Biochemist: A phenylalanine on a target strand sits amid this site, with two binder helices against it. The target is an antirepressor protein C-terminal domain-containing protein from Acetobacter, possibly just one domain: MPLSQFTRAAHANGFIFKQNGKWNAYSDKVKAGYCYVKFHPYRDRDGDERFSPQVFFTPKGITRLVKITGQH

The starting minibinder is: MSKFDVIVIEFRGLIARVKSPELRRELREAFDELERAIRAGEKDVDYELVYFLEAVNDLEEDGDEELAEELNELFQALMVAMKNPAGLSS

This is the structural model for those sequences.
């Protein structure tokens, strides 16, 4: 499954949502073990340290989403 | 009073300004759990961070974009304080 198709399916099925231009995960999907989120530092345009979420899908989460979409 | 204690007070002040009782309750519950986990020294609070940011998103989608932005900015200050041990211990 192409990455863009996977992201679209994840959004459509309530795994992730867009917040401040970044993908974040729904807490119930994190609790279920389908995904987790890590917050990474970066410096903004003014040089101030900020943190950005990045969503990771677990094998359990990938299997679940593939099953929902009918792809194997 | 630590930098973290000041941030907690500021968060509670912002959450109290939320007009919707339901969203105010959701935000307060999410923040209280995050605060408790941080004070308890839990190694990984990523779930609590996600839960809190989800509640902030609910506020933004309800139409209070200005207050949601204030909460997002204060969240960044919290992240800085949380990653700097001196900010937690003073």

Structural biologist: That is the target's Phe39, met by binder helices 3 and 4. All structures and binding effects here come from computation, not measurement.

Biochemist: Changes are always in the binder. What about glutamate in place of Leu49, tryptophan in place of Leu53 and glutamine in place of Met79?

Structural biologist: All three original residues touch the target's Phe39; Leu53 also has a backbone hydrogen bond with its Gln19, and Met79 meets its Phe51. Predicted binding is greatly reduced. No reliable complex emerges, perhaps because charge, bulk and polarity disrupt the greasy cover over Phe39.

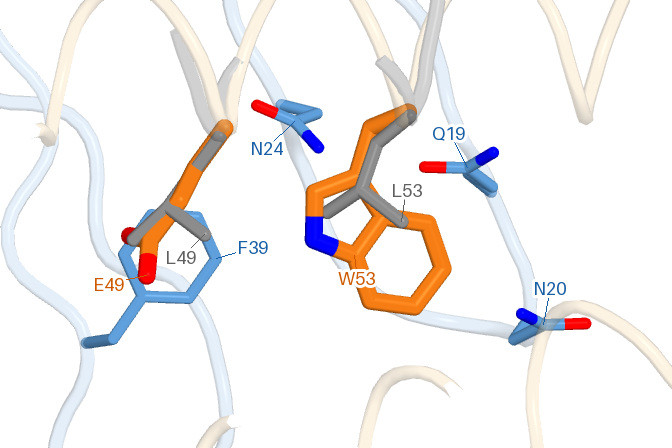
Trp53 and Glu49 overlaid on the earlier pose near target Gln19 and Phe39, with old side chains gray, new ones orange and target residues blue. Dashes in these pictures mark polar contacts in a single prediction; the text follows the consensus of the predictions, so the two can differ.

Biochemist: Tryptophan in place of Tyr47, glutamate in place of Leu49 and glycine in place of Glu73?

Structural biologist: On the target, Tyr47 meets Ser27, Val30 and Lys31, Leu49 meets Phe39, and Glu73 forms a salt bridge with Arg50. This ranks far worse, without a trustworthy pose. The glutamate is a shared suspect, but glycine also removes the bridging charge.

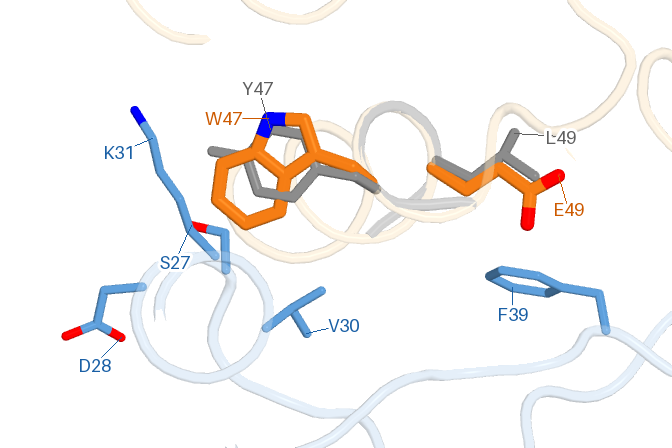
Trp47 and Glu49 overlaid on the earlier pose near target Ser27, Val30, Lys31 and Phe39.

Biochemist: Lysine in place of Tyr51 and methionine in place of Leu53?

Structural biologist: Tyr51 touches the target's Ser27, and Leu53 its Gln19 and Phe39. Predicted binding is essentially unchanged. Lysine still reaches Ser27, while methionine keeps the backbone bond and leans on Gln19 instead of Phe39, suggesting some latitude.

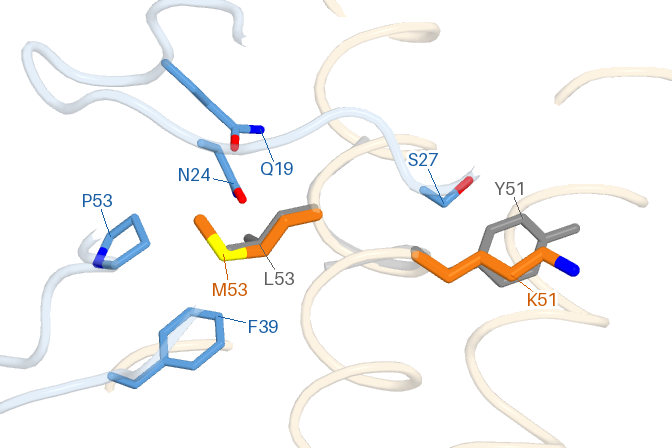
Met53 and Lys51 with target Gln19, Ser27 and Phe39.

Biochemist: Histidine in place of Asn57 and leucine in place of Asn72?

Structural biologist: Asn57 rests against the target's Phe17 and Gln19; Asn72 grazes its Asn20. The variant is a better predicted binder and becomes the baseline. Histidine contacts Phe17, and leucine takes up Gln19. Ring against ring could help, as could added nonpolar surface.

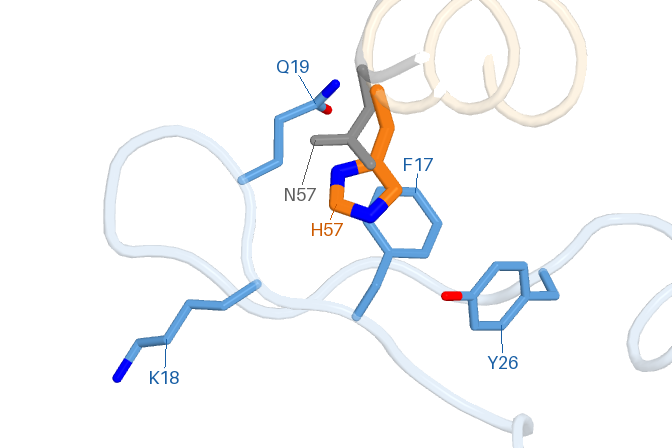
His57 with target Phe17, Gln19 and Tyr26.

Biochemist: Glycine in place of Ala16, lysine in place of Tyr51 and asparagine in place of Asp58?

Structural biologist: Only Tyr51 consistently touches the target, at Ser27. This is more likely to bind, by the model, and all three changes carry forward. Lysine keeps that contact and the others make none, so contacts don't explain the gain.

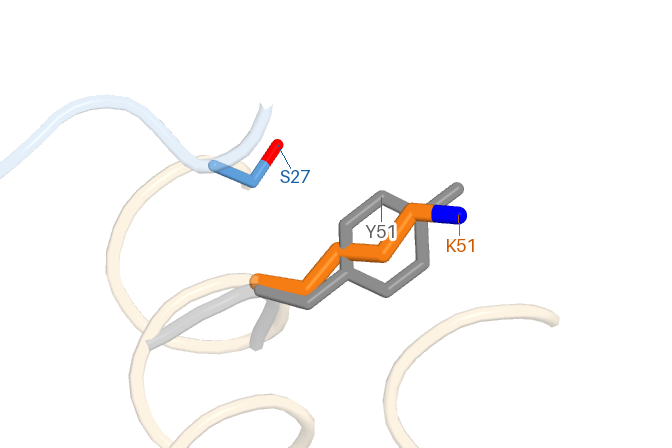
Lys51 beside target Ser27.

Biochemist: Aspartate in place of Glu26 and lysine in place of Leu49?

Structural biologist: Glu26, on helix 2, is outside the interface; Leu49 lies against the target's Phe39. The ranking holds level, so the baseline stays. Lysine's hydrocarbon stretch apparently substitutes for leucine on Phe39. The binder's Asp46 also reaches that ring, and its Lys83 gains a salt bridge with the target's Glu49.

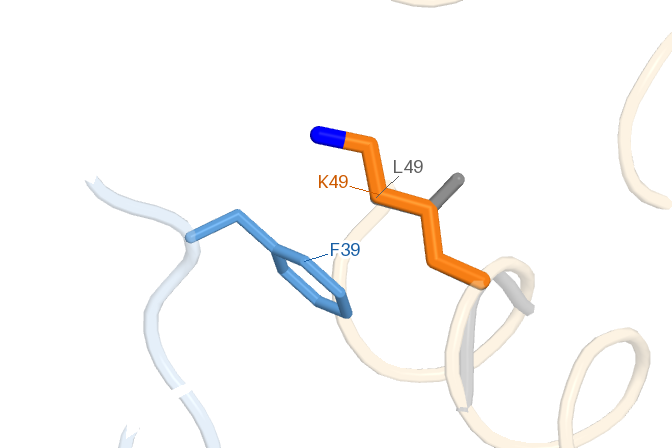
Lys49 beside target Phe39.

Biochemist: Arginine in place of Lys51, serine in place of Glu54 and asparagine in place of His57?

Structural biologist: On the target, Lys51 touches Ser27 and His57 touches Phe17. Glu54 lies against Phe17 and Tyr26 and hydrogen-bonds to Ser27's backbone and side chain. The variant is predicted to bind worse. Arginine only brushes Ser27, while asparagine retains Phe17. Serine bonds to the backbone of Ala25 and Ser27 but seems too short for glutamate's other contacts.

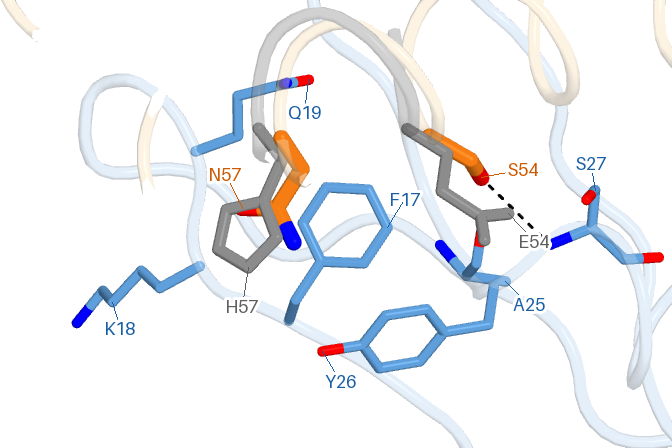
Ser54 and Asn57 with target Phe17, Ala25, Tyr26 and Ser27.

Biochemist: Asparagine in place of Asp44 and glycine in place of Glu60?

Structural biologist: Asp44, in a loop, skims the target's Lys38; Glu60 has no lasting partner. Predicted binding is about the same. Asparagine skims Lys38 too, so these charges look dispensable.

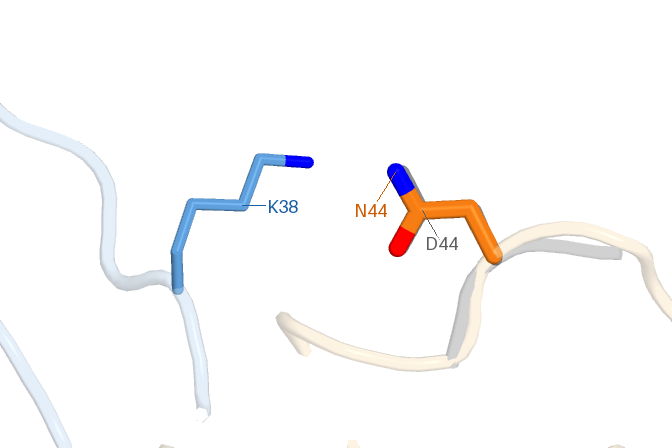
Asn44 near target Lys38.

Biochemist: Isoleucine in place of His57 and valine in place of Gln76?

Structural biologist: His57 meets the target's Phe17; Gln76 lies along its Arg50 and hydrogen-bonds to its Phe51 backbone. This is a far poorer predicted binder, with no dependable pose. Valine's side chain cannot hydrogen-bond, though losing the histidine ring may matter too.

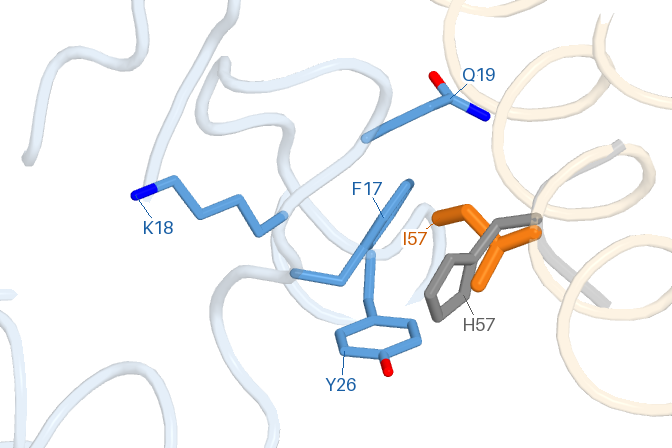
Ile57 overlaid on the earlier pose near target Phe17 and Gln19.

Biochemist: Asparagine in place of both Asp44 and Tyr47, with tyrosine in place of Glu54?

Structural biologist: On the target, Asp44 skims Lys38, Tyr47 covers Ser27 and Val30, and Glu54 engages Phe17, Tyr26 and Ser27. It ranks much worse. Asn44 drifts off and Asn47 just grazes Val30. Tyrosine keeps both aromatic neighbors but loses the hydrogen bonds, and the binder's Lys51 leaves Ser27. Losing hold of that serine is a plausible cause.

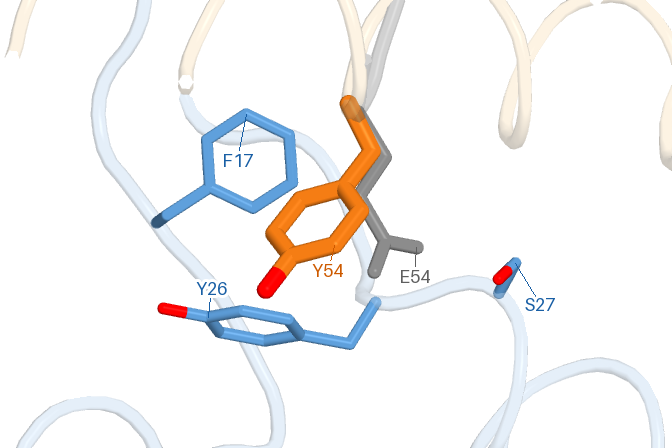
Tyr54 with target Phe17, Tyr26 and Ser27.

Biochemist: Aspartate in place of Glu26 and glutamate in place of Lys43?

Structural biologist: Neither engages the target. Predicted binding is much as before, and the replacements stay clear too, probably why the charge reversal is tolerated.

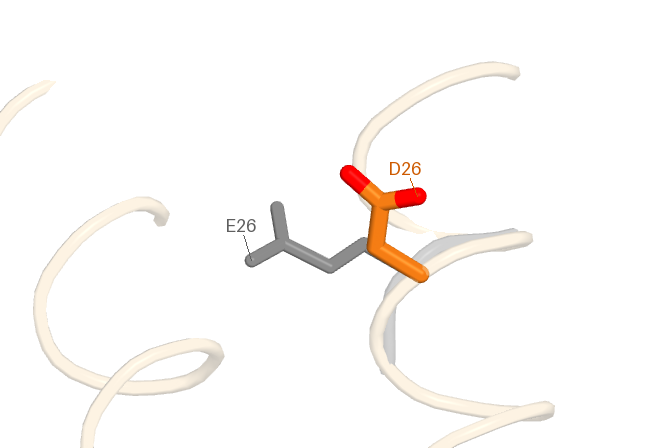
Binder Asp26, with no target residue close enough to draw.

Biochemist: Arginine in place of Val6, lysine in place of Leu49 and alanine in place of Asp62?

Structural biologist: Only Leu49 meets the target, at Phe39. The variant ranks alongside the baseline. Lysine keeps that contact, and the binder's Lys83 again pairs with the target's Glu49, without evident benefit.

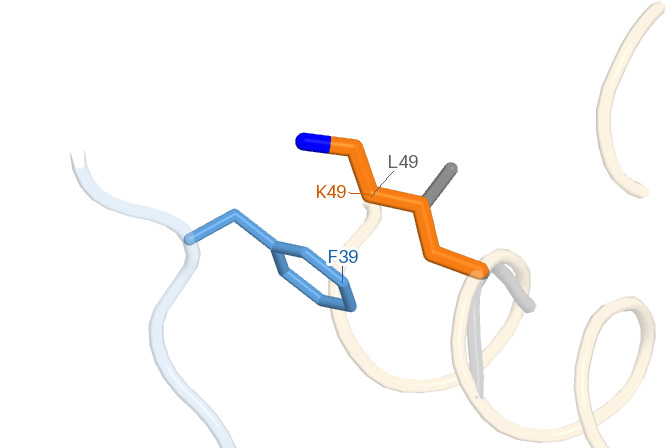
Lys49 against target Phe39.

Biochemist: Arginine in place of Ala77 and isoleucine in place of Leu88?

Structural biologist: Neither has a regular target partner. This is about as likely to bind, by the model. The replacements find none either, so sitting on helix 4, as Ala77 does, needn't mean contributing.

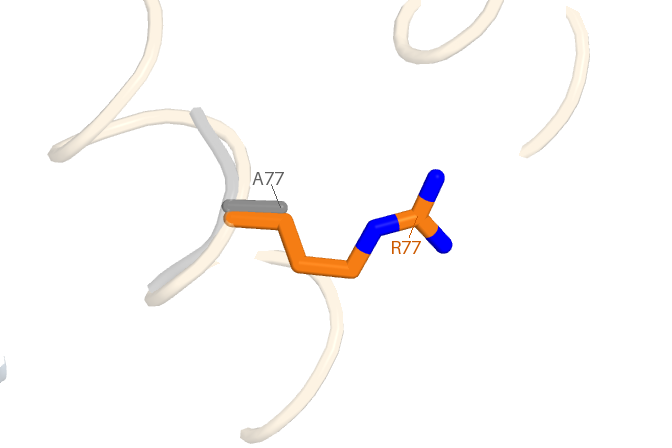
Binder Arg77, with no target residue within drawing range.

Biochemist: Glutamate in place of Lys51 and phenylalanine in place of Gln76?

Structural biologist: Lys51 touches the target's Ser27, and Gln76 its Arg50 and Phe51 backbone. Predicted binding is sharply reduced. Glutamate hardly reaches Ser27; phenylalanine keeps Arg50 but loses the hydrogen bond. Either could be costly, despite a new salt bridge from the binder's Asp44 to the target's Lys38.

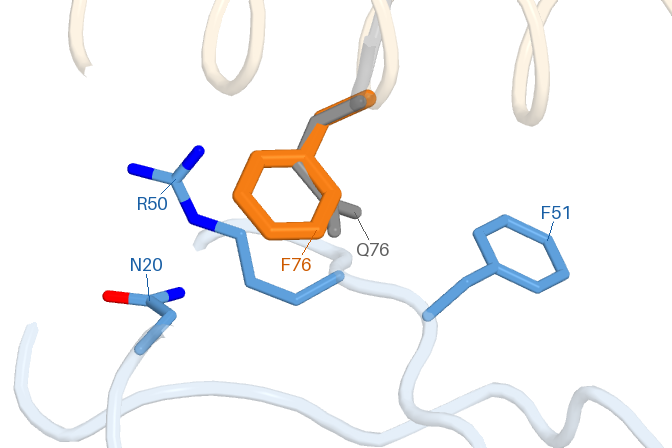
Phe76 with target Asn20, Arg50 and Phe51.

Biochemist: Aspartate in place of both Glu26 and Glu69, with alanine in place of Asp62?

Structural biologist: None makes persistent target contact. The ranking scarcely moves, presumably because the replacements also miss the interface.

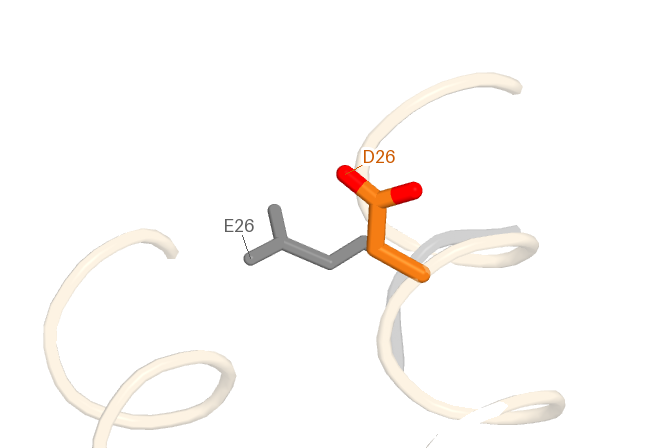
Binder Asp26, too far from the target for any of its residues to appear.

Biochemist: Threonine in place of Val45, lysine in place of Leu49 and glycine in place of Glu60?

Structural biologist: Of these, just Leu49 touches the target, at Phe39. It is a comparable predicted binder. Lysine seems an adequate stand-in there, and the bridge from binder Lys83 to target Glu49 returns.

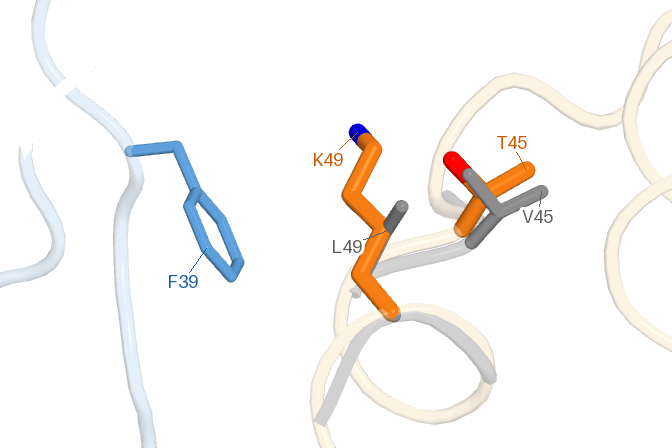
Lys49 and Thr45 with target Phe39.

Biochemist: Leucine in place of both Gln76 and Met79?

Structural biologist: On the target, Gln76 holds Arg50 and the Phe51 backbone, while Met79 spans Phe39 and Phe51. This is predicted to bind far worse. Leu76 keeps only Arg50, Leu79 only Phe51, and the binder's Glu73 loses its salt bridge. Every Gln76 replacement accompanies a large drop, implicating its hydrogen bond, though none is tested alone.

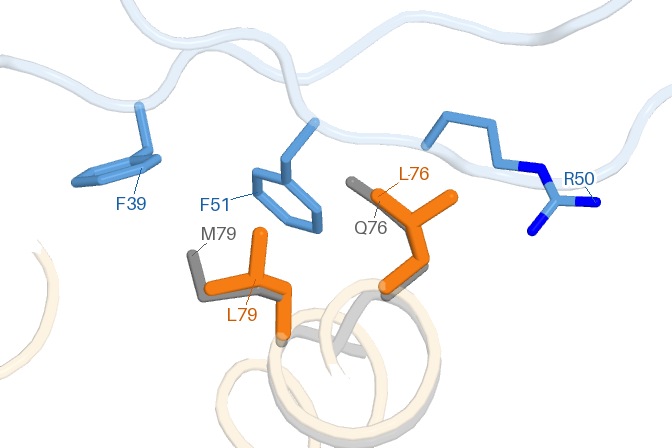
Leu76 and Leu79 with target Phe39, Arg50 and Phe51.

Biochemist: Which design comes out best?

Structural biologist: The baseline from round five, with Gly16, Lys51, His57, Asn58 and Leu72. It ranks better than the start and has a confidently predicted interface: MSKFDVIVIEFRGLIGRVKSPELRRELREAFDELERAIRAGEKDVDYELVKFLEAVHNLEEDGDEELAEELLELFQALMVAMKNPAGLSS

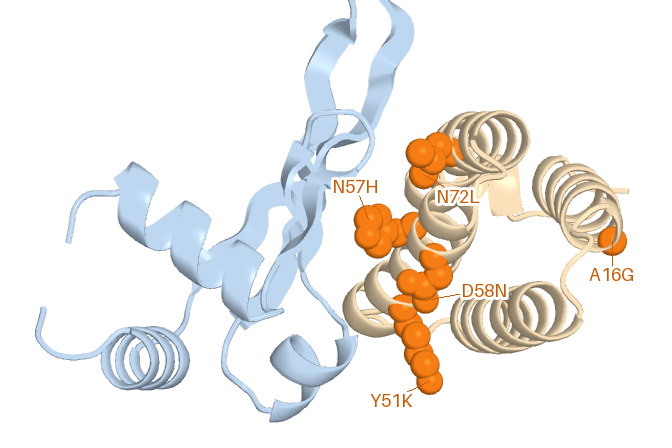
The final complex, target pale blue and binder pale orange, with side chains differing from the start as orange spheres.

Biochemist: So what does this target want?

Structural biologist: The predictions favor hydrocarbon around its Phe39, from the binder's Leu49, Leu53, Phe75 and Met79; lysine also serves at 49, and methionine at 53. They favor binder Glu54 and Gln76 for hydrogen bonds to the target's Ser27 and Phe51 backbone, with binder Tyr47 covering Ser27 and Val30. His57 and Leu72 are favored as a pair, against target Phe17 and Gln19. The binder's Asp46 and Glu73 complement the target's Lys38 and Arg50.

They disfavor glutamate at binder position 49, nonpolar residues at 76, and serine or tyrosine at 54, although each of those warnings comes from combined changes.